Student: An isoleucine in one loop of the target meets three binder side chains at once. Where does it fit in this complex?

The target is a MobA-like NTP transferase domain-containing protein from Coprothermobacter: MASSTAVVILCGGVSRRLGVSKALLQVKGKPLFKVVEENLSPLGLPVYLVSKVPFESGEIPLILDIFEADTPLAGVLTALSTLQYQNYLFTAVDMPVLPKEAVVPLLEYHCEHESSVFYSINGFLQPFPSLVQSSVVNHILTCYQHRFYKLTEVFSSIPHVLLPFMGDPNVFLNVNTWKDWEGFNSSAPNYCPMHEHFA

The starting binder is a nanobody: QVQLQESGGGLVQAGGSLRLSCAASGNIDDDWTVGWYRQAPGKEREFVAGIRDLGTGYADSVKGRFTISRDNAKNTVYLQMNSLKPEDTAVYYCAAQRKLSTDIYWGQGTQVTVSS

Predicted starting complex, target first:
């Protein structure tokens, strides 16, 4: 049976600092969720948004996350327990420079090993971008129910393979760090240093 | 296709209680996520409470005061609102989304006004 994969962009809820969803931040005249979707749409995979708040998402499907904890784990659980794909490529909405080339190795390594796949950087598991098999949904649910929310620990506790990341880690920068780097350097960003704490 | 109708809104004094109902025209069982959202004038619509097969969730601003529940036999979801505050004043909407579907069905809303 051929493996099926969907891309899931985790949008979270209302940002305390911003008073609105990060997904709606304007980056180069577009909402952040659209920037991230456009970076990954060339993969040719179905793309979904997972959000605690509704917003106008155009043609991109939005899945409502009603789990109460303010953690990316709630969004992961929402996708795994709502959709019926065999595999999920997760990314956070606040990674506007992530190109498809940075996620293709996760998909290829999964095809080769039939496992969830996480990048490692300096020996540390990176929770996003990540490829997660649907088979782990009950383990994720158990972690959520026991309030084990730290995503690096949860992902370390499921069957997986680590893939050392050999590229430029700047592709993983979040929207705040990317803006600071862009303003400081005044050049168009290709890649910026990765923000390592996405829990 | 499902139609949702909210009821139970009205005017209440601070500290009072209301029970909102979201009645569906068709089956909304455990395969459905149902949420309550609210919108005060000049503000964005915000999440209040939700229920699905795996449990319930609440916004921090209402936790401990509001309770969501589901009666599958009646195709109805309830929001029990206790210890109401003036800042709870808003139009309350219910929304429903079935597993494996991207369609979100919205009700028309019911006004809740909490006077001080």
């Amino acid at each position: 049976m051929a493996s099926s994969t969907a891309v899931v962009i985790l949008c979270g809820g209302v940002s305390r600092r911003l008073g609105v969803s990060k997904a709606l931040l304007q980056v180069k005249g577009k909402p952040l969720f659209k920037v991230v979707e456009e970076n990954l749409s060339p993969l040719g995979l179905p793309v979904y948004l997972v959000s605690k708040v509704p917003f106008e998402s155009g043609e991109i499907p939005l899945i409502l996350d009603i789990f109460e904890a303010d953690t990316p784990l709630a969004g992961v659980l929402t996708a795994l327990s709502t959709l019926q794909y065999q595999n999920y490529l997760f990314t956070a909405v606040d990674m506007p420079v992530l190109p498809k080339e940075a996620v293709v190795p996760l998909l290829e390594y999964h095809c080769e090993h039939e496992s969830s796949v996480f990048y490692s950087i300096n020996g540390f598991l990176q929770p996003f971008p990540s490829l997660v098999q649907s088979s782990v949904v009950n383990h994720i649910l158990t972690c959520y129910q026991h309030r084990f929310y730290k995503l690096t620990e949860v992902f370390s506790s499921i069957p997986h393979v680590l893939l050392p990341f050999m590229g430029d880690p700047n592709v993983f920068l979040n929207v705040n760090t990317w803006k600071d780097w862009e303003g400081f350097n005044s050049s168009a960003p290709n890649y910026c240093p990765m923000h390592e704490h996405f829990a | 296709q499902v139609q949702l109708q909210e009821s139970g809104g009205g005017l209440v004094q601070a500290g009072g209680s209301l029970r909102l109902s979201c009645a569906a025209s068709g089956n909304i069982d455990d395969d459905w996520t149902v949420g309550w959202y609210r919108q005060a004038p000049g503000k964005e619509r915000e999440f209040v409470a939700g229920i699905r097969d795996l449990g319930t969730g609440y916004a921090d601003s209402v936790k401990g005061r509001f309770t969501i529940s589901r009666d599958n036999a009646k195709n109805t979801v309830y929001l029990q609102m206790n210890s109401l505050k003036p800042e709870d004043t808003a139009v309350y909407y219910c929304a429903a989304q079935r597993k494996l579907s991207t369609d979100i069905y919205w009700g028309q809303g019911t006004q809740v006004t909490v006077s001080s």

Tutor: That is the target's Ile66, which lies against the binder's Thr33, Phe47 and Arg52. The site also takes in the strand from Leu62 to Leu64 and a helix ending near Thr82. Numbering is sequential along each chain, with no antibody scheme. All structures here are models, and the binding effects are estimates that no experiment has checked. Each variant is built on the running best and compared with it.

Student: Does K99R disrupt the binder's association with the target?

Tutor: Yes, association is predicted to be severely disrupted. Lys99 in CDR3 only grazes the target's Ser81 and Thr82, and with arginine no reliable pose emerges. The charge is unchanged, so the broader guanidinium group may fit poorly, though such light contacts hardly explain the loss.

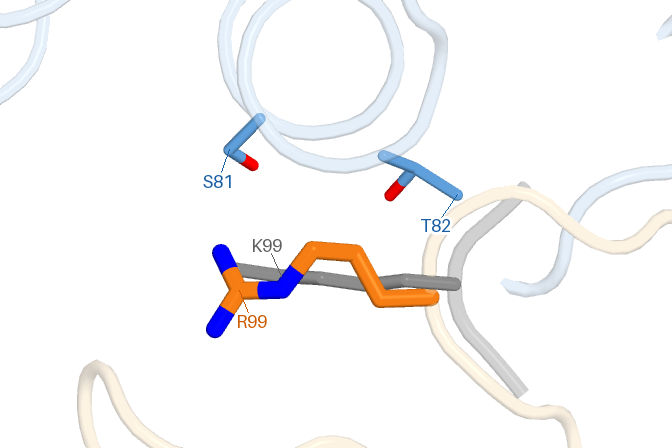
K99R beside the target's Ser81 and Thr82, with the old side chain gray, the new one orange and target residues blue. Only one of the repeated predictions is pictured each time, with dashes for its possible hydrogen bonds; the discussion ignores those that don't recur across predictions.

Student: Does Q97W sacrifice binding strength?

Tutor: Yes, a great deal of predicted strength is sacrificed. Gln97 in CDR3 hydrogen-bonds to the backbone of the target's Leu62 and Leu64 and rests against Ile63. Tryptophan gives no dependable pose, probably because its bulky ring cannot reproduce an amide's pairing of donor and acceptor.

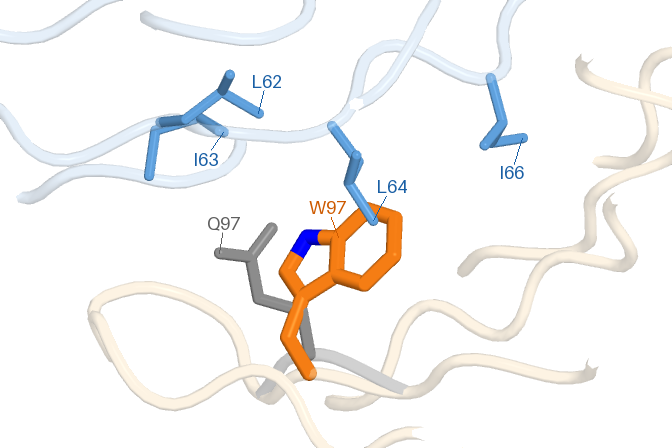
Q97W laid onto the earlier pose, with the target's Leu62, Ile63, Leu64 and Ile66.

Student: I'm tempted to drop T33N from the panel. Would that mean missing a better binder?

Tutor: No, drop it; predicted binding declines steeply. Thr33 in CDR1 sits against the target's Ile66, while the asparagine variant cannot be placed with confidence. Losing threonine's methyl group plausibly removes a nonpolar partner for that isoleucine.

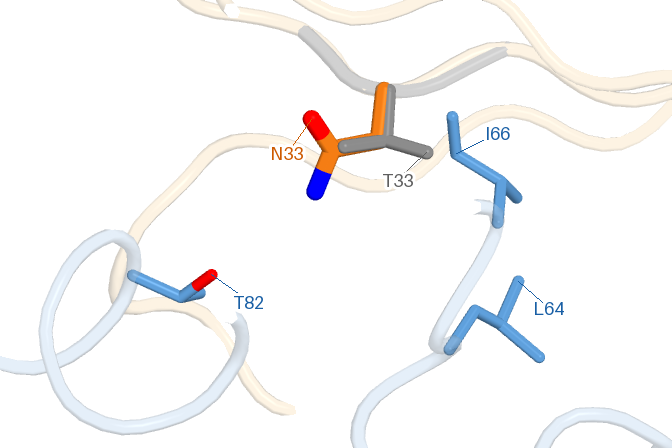
T33N laid onto the earlier pose, near the target's Leu64, Ile66 and Thr82.

Student: Does I104L disrupt association?

Tutor: Yes, modelled association is badly disrupted. Ile104 in CDR3 leans on the target's Leu64, and leucine leaves the pose uncertain. The two are equally large and similarly hydrophobic, which suggests that the position of the branch matters.

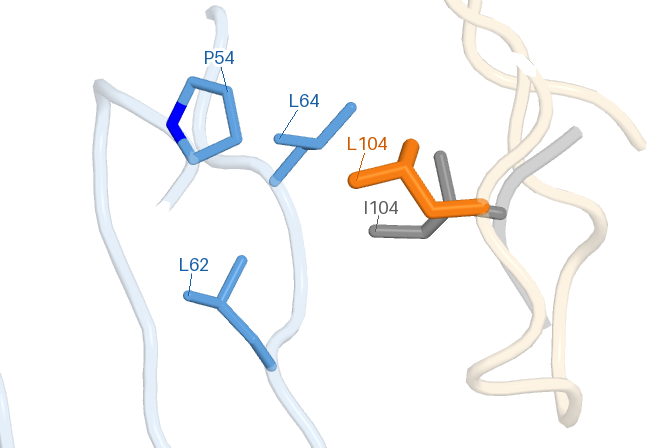
I104L with the target's Pro54, Leu62 and Leu64.

Student: Does L100N sacrifice strength?

Tutor: No, predicted strength improves, and this becomes the running best. Leu100 in CDR3 forms a backbone-to-backbone hydrogen bond with the target's Thr82 and touches Leu83 and Gln84. Asparagine keeps that bond and the Gln84 contact, and adds a hydrogen bond to Gln84. That may outweigh losing the Leu83 contact, along with the one between the binder's Thr102 and the target's Tyr48.

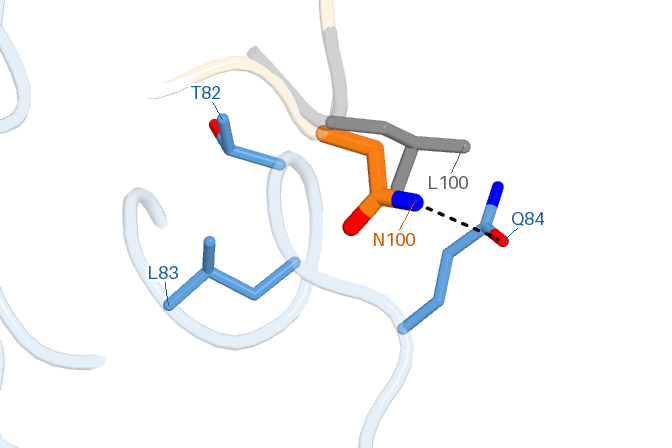
L100N beside the target's Thr82, Leu83 and Gln84.

Student: Would dropping T102I mean missing a better binder?

Tutor: No, drop it; binding is expected to be far weaker. Threonine and isoleucine at this CDR3 position both touch the target's Pro61, so the contacts don't account for the decline.

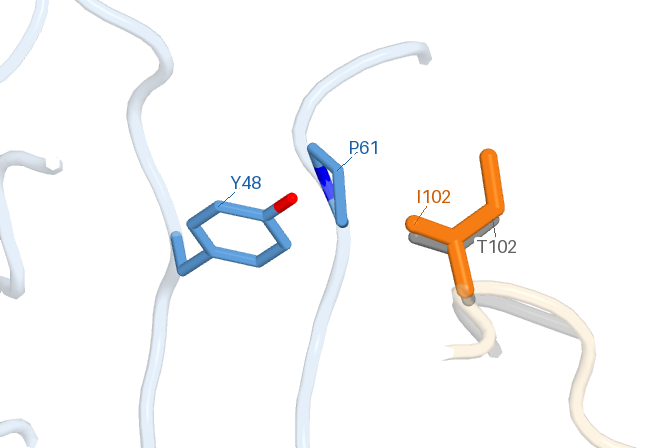
T102I near the target's Tyr48 and Pro61.

Student: Do Q97V and I104Y together disrupt association?

Tutor: Yes, predicted association suffers heavily, and no convincing pose remains. Valine cannot make Gln97's side-chain hydrogen bonds to the target's strand, and tyrosine puts a large ring where Ile104 meets the target's Leu64. Either mutation could be responsible, or both.

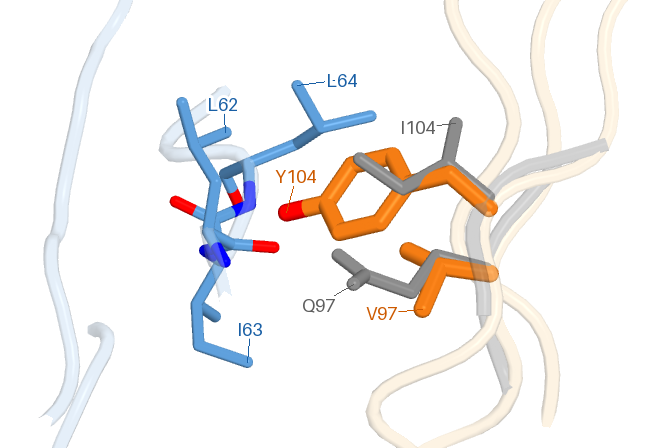
Q97V and I104Y laid onto the earlier pose, along the target's Leu62, Ile63 and Leu64.

Student: Does S101H sacrifice strength?

Tutor: No, computed strength improves, so His101 joins Asn100 in the running best. Both serine and histidine at this CDR3 position merely brush the target's Ile63. An effect on the loop's shape is conceivable, but the contacts offer no explanation.

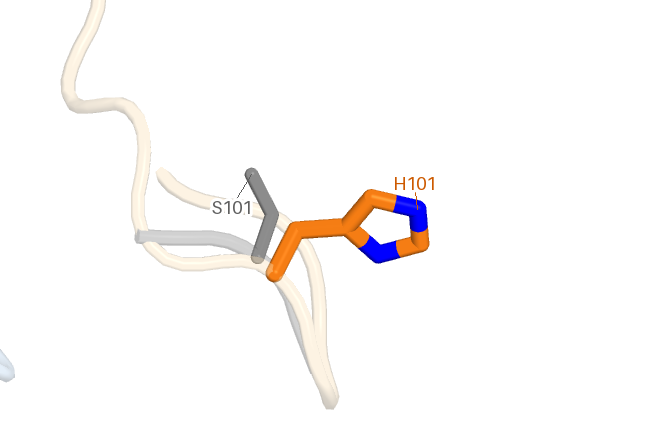
S101H, with no target residue close enough to be drawn.

Student: I'm tempted to drop the pair Y58H and N100Y. Would I miss a better binder?

Tutor: Yes, keep it; it is predicted to bind better, and both mutations enter the running best. In CDR2, Tyr58 hardly reaches the target's Glu68, whereas His58 hydrogen-bonds to it through the binder's backbone. Tyr100 gives up asparagine's hydrogen bonds to the target's Gln84, but keeps the backbone bond to Thr82 and lies across Thr82, Leu83 and Gln84. The binder's Arg52 loses its hydrogen bond to Thr82. Broader packing may compensate, though neither mutation can be credited alone.

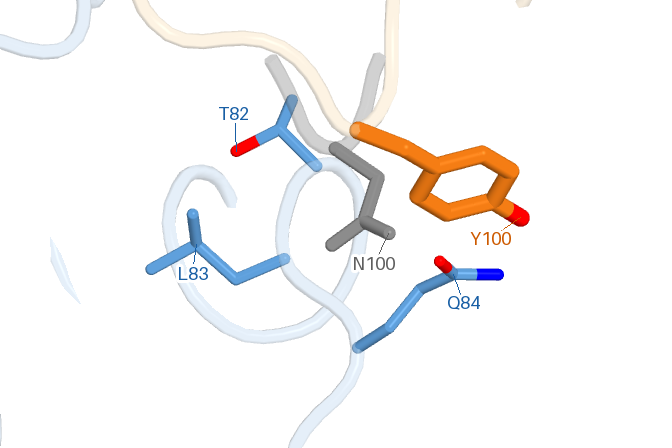
N100Y against the target's Thr82, Leu83 and Gln84.

Student: Do H58Y and Q97V together disrupt association?

Tutor: Yes, the models show severe disruption, with no trustworthy pose. This reverses the mutation that accompanied the bond to the target's Glu68, and removes the amide that holds the backbone of its Leu62 and Leu64. I suspect valine more, since earlier designs dock with Tyr58, but the pair doesn't isolate it.

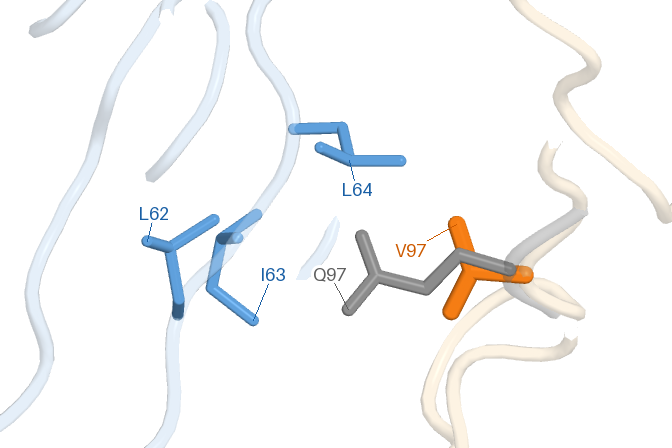
Q97V laid onto the earlier pose, beside the target's Leu62, Ile63 and Leu64.

Student: Does G50Y sacrifice strength?

Tutor: Yes, predicted strength falls sharply. Gly50 in CDR2 is just within reach of the target's Ile66, and the tyrosine variant finds no settled pose. Having no side chain, glycine may leave room for Ile66 that a ring would fill.

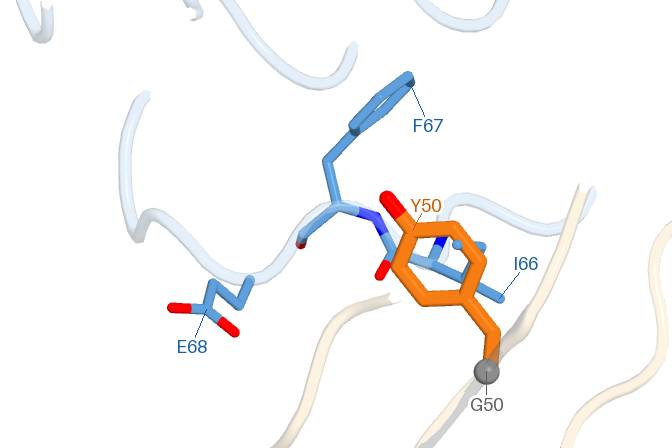
G50Y laid onto the earlier pose, with the target's Ile66, Phe67 and Glu68.

Student: Would leaving out R52V mean missing a better binder?

Tutor: No, leave it out; modelled binding is much poorer. Arg52 in CDR2 lies against the target's Ile66 and Phe67 and hydrogen-bonds to Ser81, including its backbone. Valine keeps the packing but loses those bonds. Elsewhere, the binder's Leu54 and Lys99 gain contacts with the target's Ser81 and Thr82, respectively, while its Gln97 stops packing against Leu64. Arginine's long polar reach seems to be what is missing.

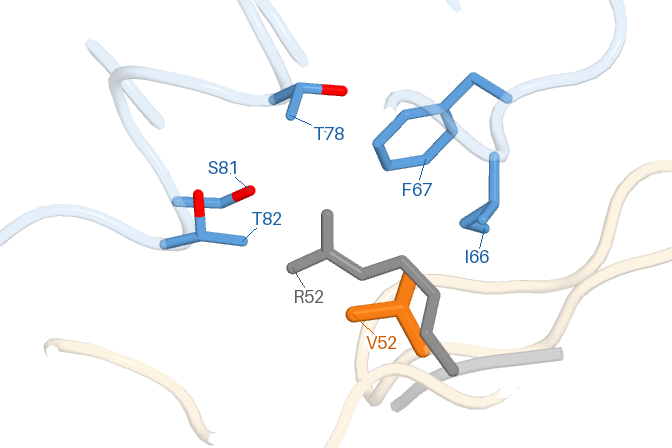
R52V among the target's Ile66, Phe67, Thr78, Ser81 and Thr82.

Student: Do G57W and Q97M together disrupt association?

Tutor: Yes, association is computed to be far weaker, and the binder adopts a different pose. Gly57 in CDR2 originally skims the target's Ile66 and Glu68, while Gln97 holds its strand. Now Trp57 bonds to the backbone of the target's Met166 and touches Gly167, and Met97 meets its Leu163, Pro164 and Met166. Added bulk, the lost amide or both may disfavor the original site.

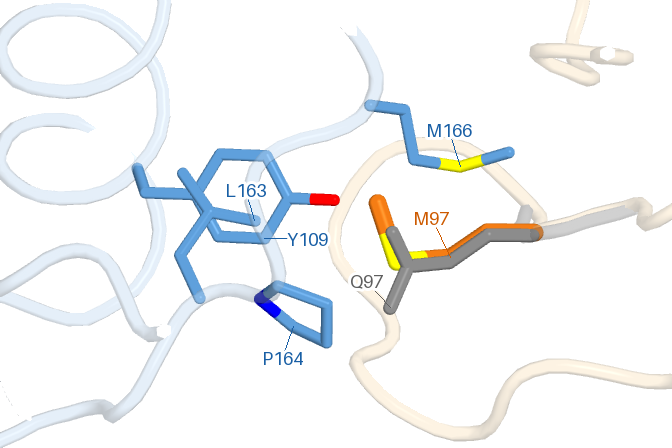
Q97M with the old binder laid onto the new pose, near the target's Tyr109, Leu163, Pro164 and Met166.

Student: Does L54I sacrifice strength?

Tutor: No, predicted strength is roughly preserved, and the running best keeps leucine. Leu54 in CDR2 touches the target's Phe67 and Leu141, while isoleucine touches only Phe67. The Leu141 contact therefore looks dispensable.

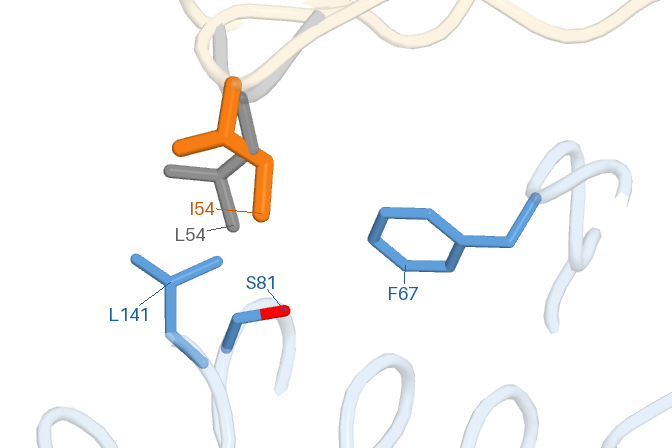
L54I with the target's Phe67, Ser81 and Leu141.

Student: I'm tempted to drop L54P. Would that mean missing a better binder?

Tutor: No, drop it; expected binding declines greatly. Proline keeps the target's Leu141 but loses Phe67. The binder's Arg52 also loses its hydrogen bonds to the target's Ser81, gaining only a contact with Thr82. Proline's constrained backbone may reshape CDR2 and displace that arginine.

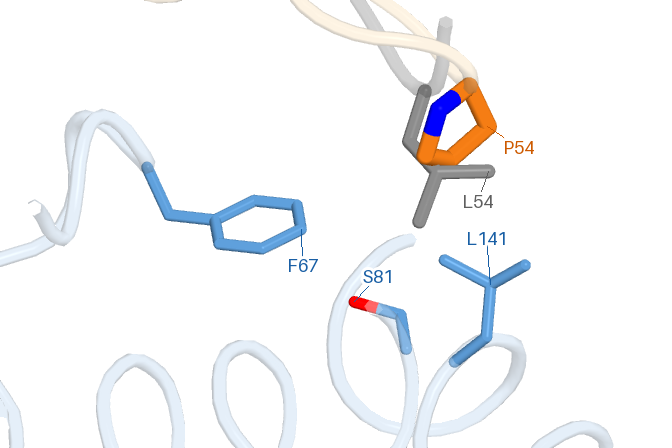
L54P with the target's Phe67, Ser81 and Leu141.

Student: Does I51L disrupt association?

Tutor: Yes, predicted association is strongly disrupted, leaving the pose in doubt. Ile51 in CDR2 has only a glancing contact with the target's Ile66, which explains little. It may instead support the loop between the binder's Gly50 and Arg52.

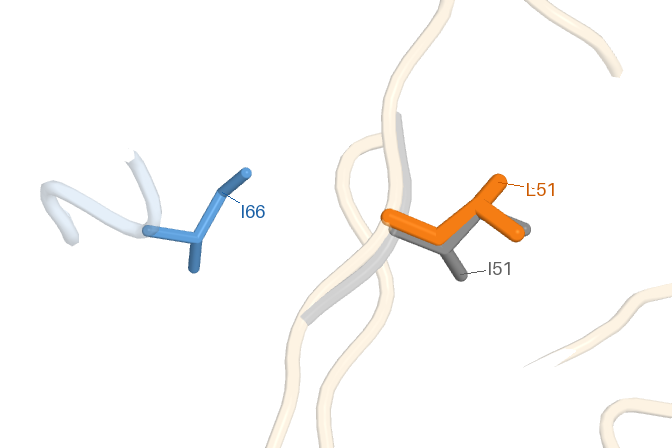
I51L near the target's Ile66.

Student: Does T56R sacrifice strength?

Tutor: Yes, much of the modelled strength is lost. Thr56 in CDR2 lightly brushes the target's Ile66 and Glu68, but arginine makes no lasting contact, even with that acidic residue. The binder's Leu54 and Gln97 also stop packing against the target's Phe67 and Leu64, respectively, suggesting a wider shift in fit.

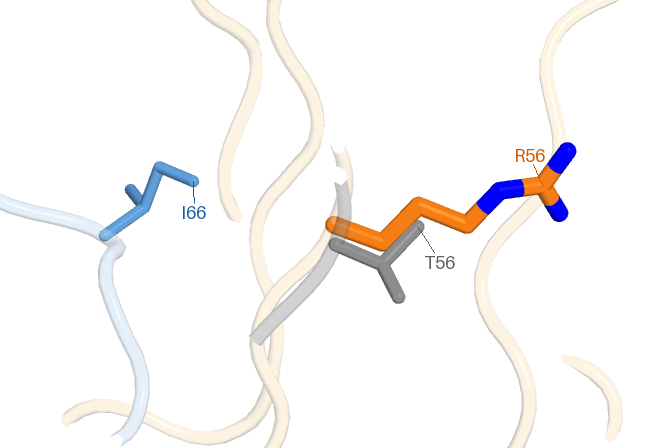
T56R near the target's Ile66.

Student: Which design comes out best overall?

Tutor: The one carrying Y58H, L100Y and S101H relative to the start. It is predicted to bind far better than the starting nanobody, and its interface is modelled with confidence.

Its sequence is: QVQLQESGGGLVQAGGSLRLSCAASGNIDDDWTVGWYRQAPGKEREFVAGIRDLGTGHADSVKGRFTISRDNAKNTVYLQMNSLKPEDTAVYYCAAQRKYHTDIYWGQGTQVTVSS

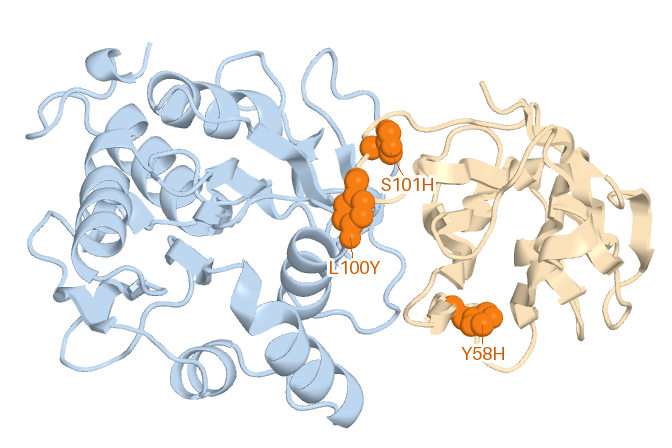
The final complex, with the target pale blue, the binder pale orange and side chains that differ from the start as orange spheres.

Student: So what does this target want from a binder?

Tutor: The predictions favor polar anchors surrounded by closely fitted packing. The binder's Gln97 supplies an amide for the backbone of the target's Leu62 and Leu64, and its Arg52 reaches across Ile66 and Phe67 to bond with Ser81. Position 100 pairs with the backbone of the target's Thr82 and accepts varied side chains, with tyrosine alongside histidines at 58 and 101 faring best.

For packing, they favor threonine at 33 against the target's Ile66, isoleucine at 104 against its Leu64, and leucine or isoleucine at 54 against its Phe67. The binder's framework contributes too, although no variant probes these residues: Tyr37, Arg45 and Trp106 meet the target's Pro54, Phe47 meets Ile66, and Lys63 forms a salt bridge with Glu68.

They disfavor replacing either anchor, adding bulk at the binder's Gly50 or Thr56, and putting proline at 54. Even modest swaps at its Ile51, Lys99 and Thr102 are predicted to be costly, so a light contact is no sign that a position is free to change.